Mutations in a minibinder directed against Armatimonas XisI

A phenylalanine projects from a helix of the XisI protein of Armatimonas sp., amid other hydrophobic side chains and beside several acidic ones. A 67-residue minibinder was modelled against this site, with a target sequence that may represent a single domain. All structures and changes in binding came from a computational model judging predicted interfaces, and none was measured.

Target: MDSVKEIIKQILSEYVEFFGIQPNMEIEAIFDDEKGHYELLQHGWIGNRRVHGVFLHLDVKGEKIWIQHDGTSDGIATDLMEAGISPKQIILAFRSPSEREGGIFAVA

Starting binder: RRLEFLLPRFKYNEEMREFLESLEEMSPEDALKAFEDYIKSANFDDIDDSIFFAFFKVYRELKRLAR

A model of the two together, with the target as the first chain:
Amino acid sequence: MDSVKEIIKQILSEYVEFFGIQPNMEIEAIFDDEKGHYELLQHGWIGNRRVHGVFLHLDVKGEKIWIQHDGTSDGIATDLMEAGISPKQIILAFRSPSEREGGIFAVA
Amino acid sequence: RRLEFLLPRFKYNEEMREFLESLEEMSPEDALKAFEDYIKSANFDDIDDSIFFAFFKVYRELKRLAR
Repeated sequence: MDSVKEIIKQILSEYVEFFGIQPNMEIEAIFDDEKGHYELLQHGWIGNRRVHGVFLHLDVKGEKIWIQHDGTSDGIATDLMEAGISPKQIILAFRSPSEREGGIFAVA
Repeated sequence: RRLEFLLPRFKYNEEMREFLESLEEMSPEDALKAFEDYIKSANFDDIDDSIFFAFFKVYRELKRLAR
């Protein structure tokens, strides 16, 4: 595995495969390798309630990963670290810069 | 083996716990097929998100082992 982009796409594709087992919810992957955008959009119905939104949104800027949105309960950063990504390459972009201080992840 | 880390998430659902434990006795390929069949038939509409994502972790590990 040569790059953080390939690691991201592998992990996100596993989420797509898993959600695809369930018949009532769809997840669509939108990957832009040139601009470094990696998103999973979810959509479907729970009863008569519409579900639509971003499940995961990661941006790659150089060797760093900006987590813009994280719909997982355990945190997508754990998946990234298990795949070998240093926490110093990960920014919790959904938190303000001051809120990022004091953790194991990068501020910027 | 990696499933033992996830088993505490299922301590109040004995059926799910017993199912996951049974997978450890199967070949990776058989366990993956059984897991997919179980997930297709299961109703996850009302389960806790932590449990749902624990099943995802199981699925990912089974895919790695069956590769």

In the starting model, the binder's fourth helix laid aromatic side chains around that phenylalanine, target Phe18, and paired basic ones with the acids. Each mutant was made from the best design so far, the incumbent, and compared with it. All mutations were in the binder.

Against the incumbent, the F56M mutant tied on predicted affinity and was not kept. Methionine covered target Glu14, Tyr15 and Phe18 from the fourth helix as phenylalanine had, suggesting that a flexible hydrophobic chain could replace the ring. Binder Arg60 lost its salt bridge to target Glu82, while binder Phe44 gained contact with target Gln22.

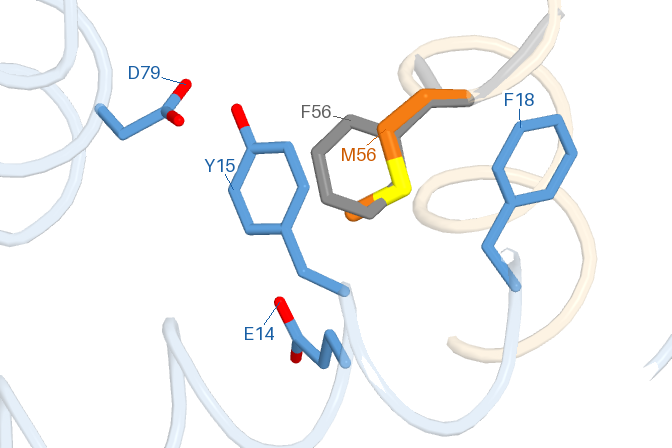
F56M beside target Glu14, Tyr15, Phe18 and Asp79, with the old side chain gray, the new one orange and target residues blue. These views use one predicted model apiece and draw its polar contacts as dashes; the discussion ignores those that don't recur across predictions.

Following I39L and D45E, the modelled complex was about equally stable, and the incumbent stayed. Ile39, in the third helix, had touched target Ile21 and made a backbone hydrogen bond to Gln22; leucine lost the bond but reached Phe18 as well as Ile21. In a binder loop, Asp45 had grazed target Asn24, whereas glutamate lay against Ile46.

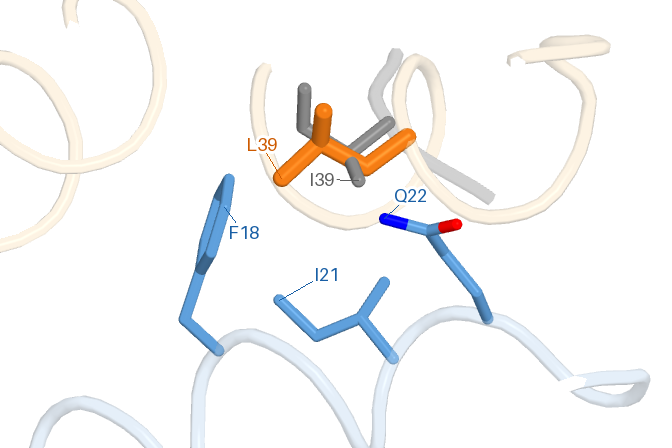
I39L with target Phe18, Ile21 and Gln22.

D49A left predicted binding essentially where it was and was not adopted. Both aspartate and alanine, in the fourth helix, only brushed target Ser73, so the carboxylate probably contributed little.

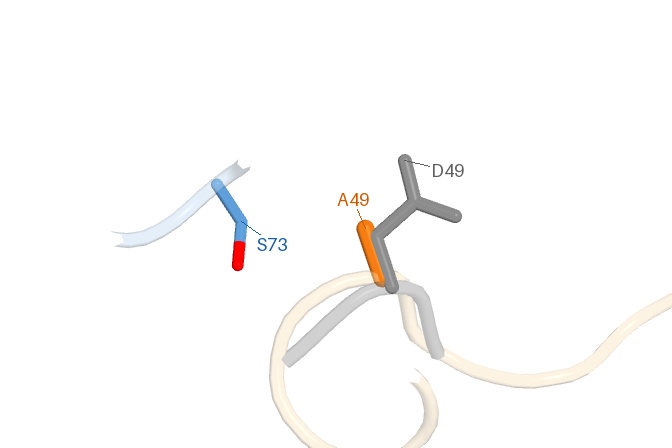
D49A near target Ser73.

I39Q, compared with the incumbent, was predicted to reduce affinity and was discarded. The mutant could not be placed reliably, leaving its contacts unknown. A polar amide plausibly suited target Ile21 less well than isoleucine or leucine had.

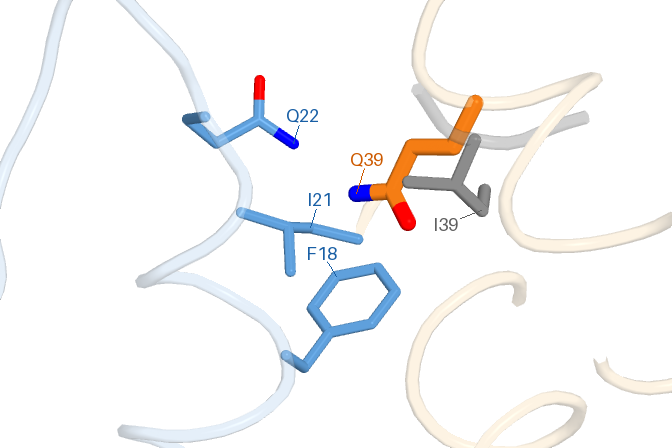
I39Q with target Phe18, Ile21 and Gln22.

The F53T and Y59L double mutant lost to the incumbent on predicted affinity and yielded no dependable structure. In the fourth helix, Phe53 had rested against the target's Tyr15, Phe55, Thr72 and Ser73, and Tyr59 against its Glu17, Phe18 and Ile21. Both replacements were smaller and may have left gaps, but their effects could not be separated.

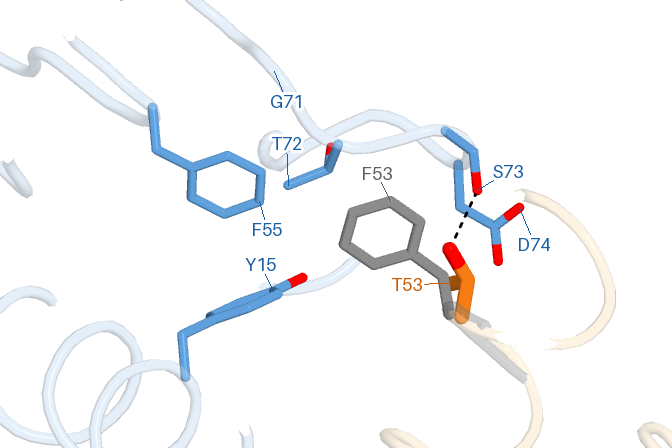
F53T among target Tyr15, Phe55, Gly71, Thr72, Ser73 and Asp74.

With K57Y, the computed complex was less stable, and the mutation was dropped. Lys57, also in the fourth helix, had formed a salt bridge with target Asp79. The new arrangement was uncertain, but a bulky neutral ring seemed a poor substitute for a positive charge facing an acidic patch.

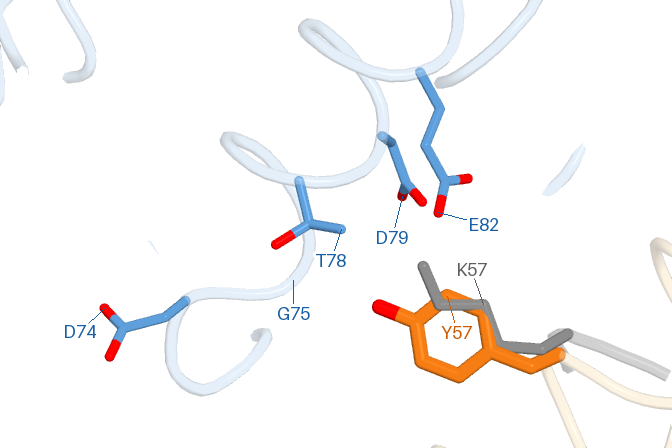
K57Y with target Asp74, Gly75, Thr78, Asp79 and Glu82.

Y59W pushed predicted binding upward, and this mutant became the incumbent. Tryptophan kept tyrosine's contacts with target Glu17, Phe18 and Ile21 and extended to Glu14, so the gain probably came from the broader ring covering more of the target helix. Binder Phe44 also met target Gln22, although binder Phe35 and Phe55 lost contact with Phe18.

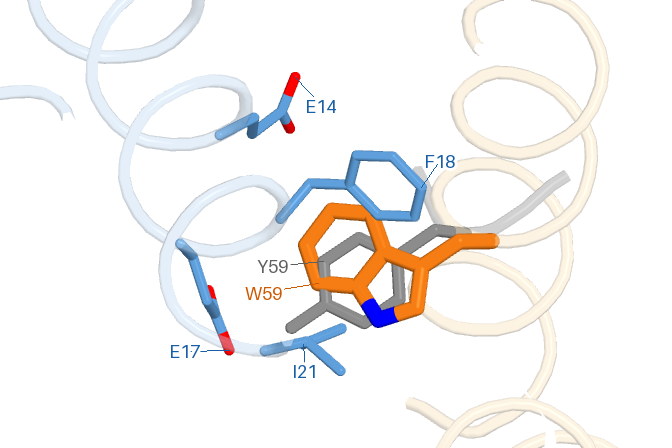
Y59W against target Glu14, Glu17, Phe18 and Ile21.

Relative to this new incumbent, W59L was predicted to reduce affinity sharply, and tryptophan was retained. No trustworthy pose emerged, but leucine was presumably too small to span target Glu14 to Ile21. The result suggested that Y59L could have contributed to the earlier double mutant's decline.

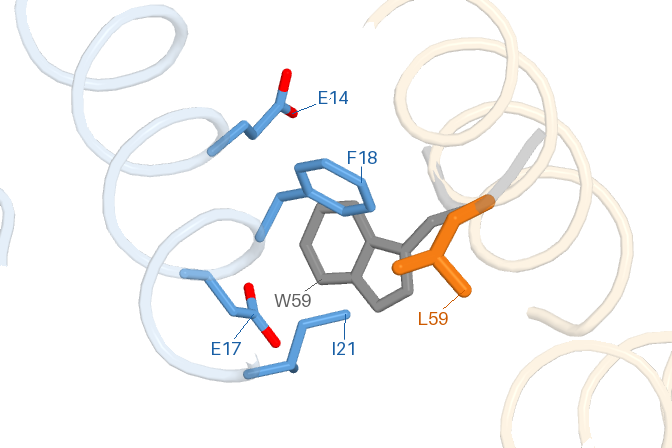
W59L with target Glu14, Glu17, Phe18 and Ile21.

The K63N mutant drew level with the incumbent on predicted affinity and was set aside. Lys63, late in the fourth helix, had formed a salt bridge with target Glu17, which asparagine scarcely reached. Binder Arg67 took over the pairing, perhaps masking the loss.

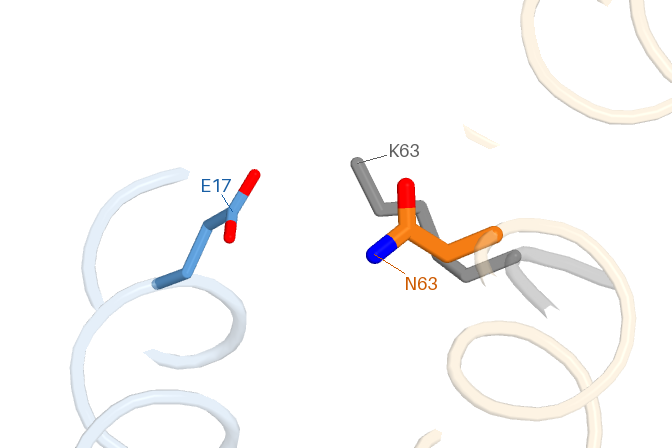
K63N near target Glu17.

After R9K and F56E, the predicted complex was less stable, and neither was carried forward. Arg9, in the first helix, had paired with target Asp74, and Phe56 had covered target Glu14, Tyr15 and Phe18. The mutant's placement was unresolved. Lysine preserved the charge, whereas glutamate put an acid into an aromatic patch beside Glu14, making F56E the likelier cause, though neither was tested alone.

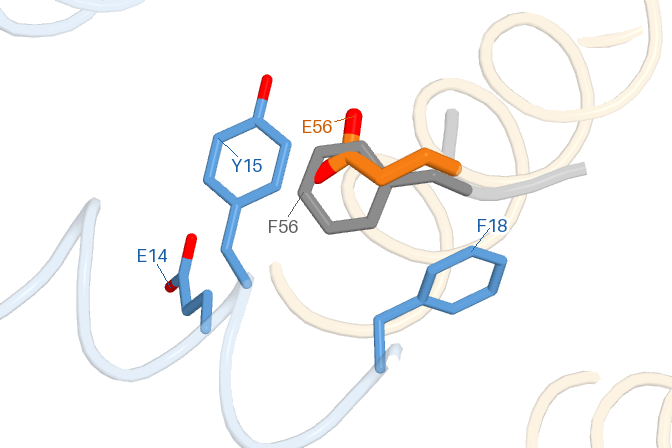
F56E with target Glu14, Tyr15 and Phe18.

F56Y moved predicted binding in neither direction, so phenylalanine stayed. Tyrosine made the same contacts with target Glu14, Tyr15 and Phe18, and its hydroxyl brought no evident benefit. Binder Ile39 gained packing against target Gln22, while binder Arg60 lost a salt bridge to Glu14.

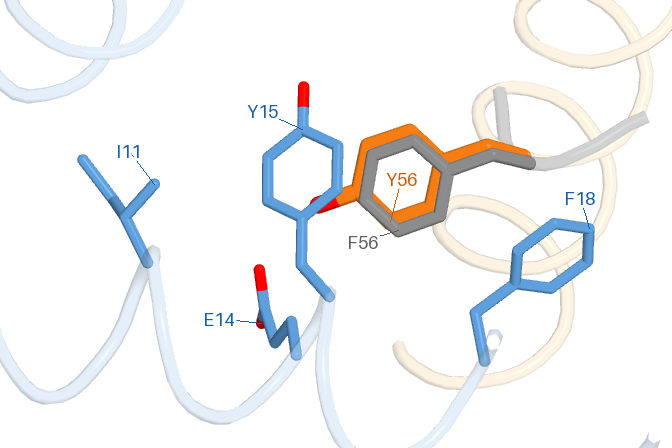
F56Y beside target Ile11, Glu14, Tyr15 and Phe18.

F52V was predicted to enhance affinity over the incumbent and was carried forward. Phe52, in the fourth helix, had touched target Phe18 and Phe19, whereas valine touched only Phe19. However, binder Phe44 and Phe53 now reached Phe19, and binder Phe55 regained Phe18. The smaller side chain may have let its neighbours settle closer to the target.

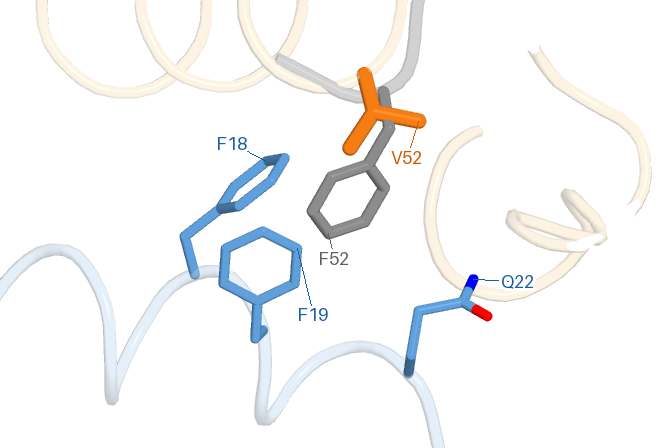
F52V with target Phe18, Phe19 and Gln22.

The F53Q and F55L double mutant won on predicted affinity by a large margin and became the incumbent. Phe53 had lain against the target's Tyr15, Phe19, Phe55, Thr72 and Ser73. Glutamine instead hydrogen bonded to Tyr15 and to the backbone of Ser73 and Asp74, nestling against both loop residues. At binder position 55, also in the fourth helix, leucine only skimmed target Phe18, where phenylalanine had made firm contact, and binder Lys40 lost touch with target Ile21. An amide satisfying the loop's polar groups was an attractive explanation, but neither mutation was isolated.

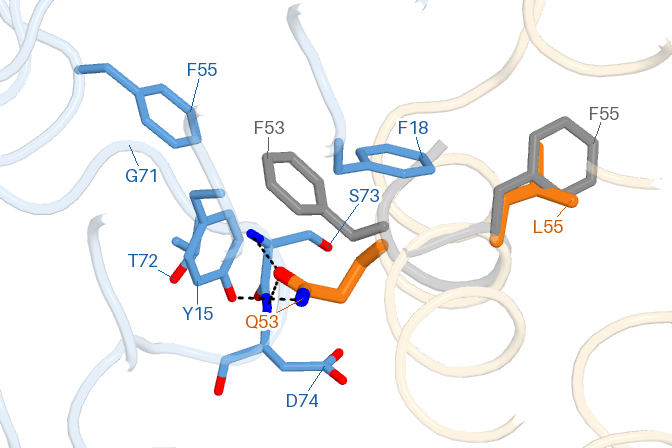
F53Q and F55L with target Tyr15, Phe18, Phe55, Gly71, Thr72, Ser73 and Asp74.

Following A42V and D45N, the modelled complex was about as stable as before, and the pair was not kept. Both lay in a binder loop. Valine retained alanine's hydrogen bond to target Gln22, as expected for a backbone interaction, and asparagine rested against target Ile46 as aspartate had.

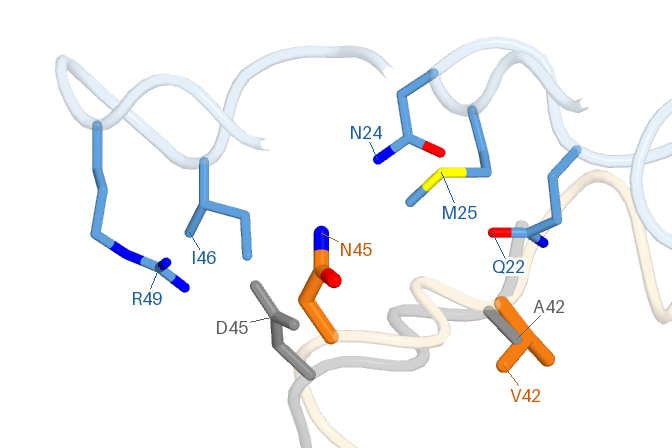
A42V and D45N with target Gln22, Asn24, Met25, Ile46 and Arg49.

F44L made no real difference to predicted binding, and the incumbent stood. Leucine in this loop position kept phenylalanine's contacts with target Phe18, Phe19 and Gln22, suggesting that hydrophobic bulk sufficed without a ring.

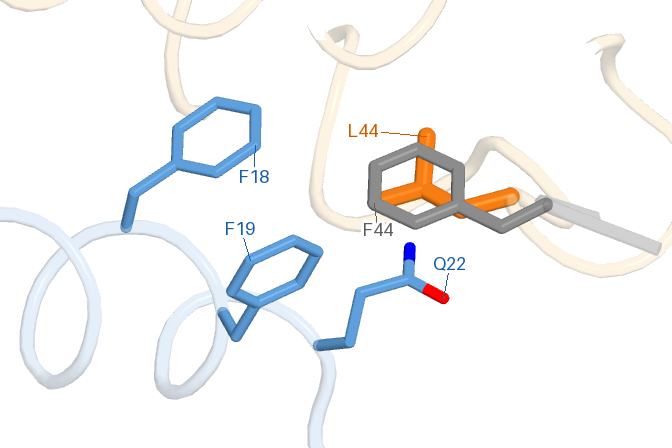
F44L against target Phe18, Phe19 and Gln22.

D45N alone was predicted to preserve the incumbent's affinity and was not adopted. Contact with target Ile46 persisted, implying that the negative charge mattered little here.

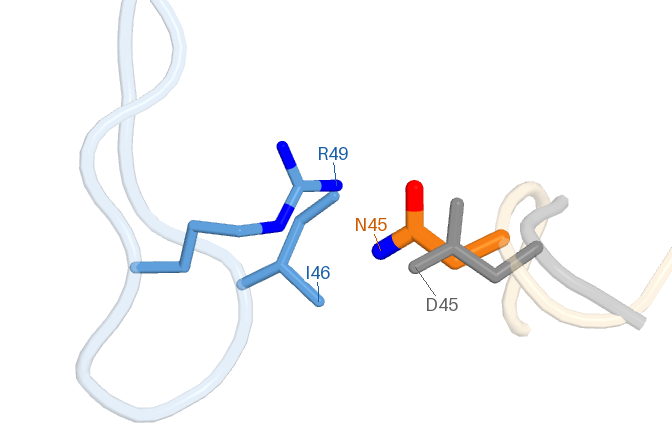
D45N with target Ile46 and Arg49.

The best design overall carried F52V, F53Q, F55L and Y59W. Its interface was modelled with confidence, and its predicted binding far exceeded that of the starting binder.

Final binder: RRLEFLLPRFKYNEEMREFLESLEEMSPEDALKAFEDYIKSANFDDIDDSIVQALFKVWRELKRLAR

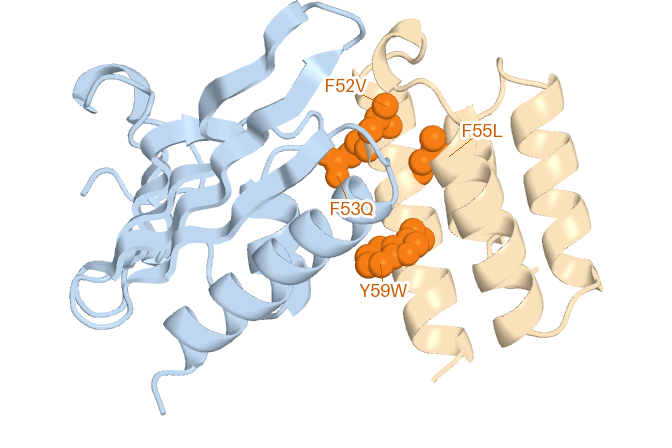
The final complex, with the target pale blue, the binder pale orange and side chains that differ from the start shown as orange spheres.

Overall, the predictions favored hydrophobic cover over the target helix bearing Phe18, sized to each binder position. Position 59 did best with tryptophan, less well with tyrosine and poorly with leucine. Position 52, facing target Phe19, did better with valine than phenylalanine. Position 56 accepted phenylalanine, tyrosine or methionine, position 44 phenylalanine or leucine, and position 39 isoleucine or, in a double mutant, leucine.

Around this core, the predictions favored polar partners: glutamine at binder position 53, together with leucine at 55, for hydrogen bonds to target Tyr15 and the Ser73–Asp74 backbone. Binder Lys57 and Arg60 supplied positive charge to target Asp79 and Glu82, as did Arg9 to Asp74 and Lys63 or Arg67 to Glu17. Binder positions 42, 45 and 49 tolerated the changes tried. The predictions argued against glutamine at 39, tyrosine in place of Lys57, leucine at 59 and, less certainly, an acid at 56.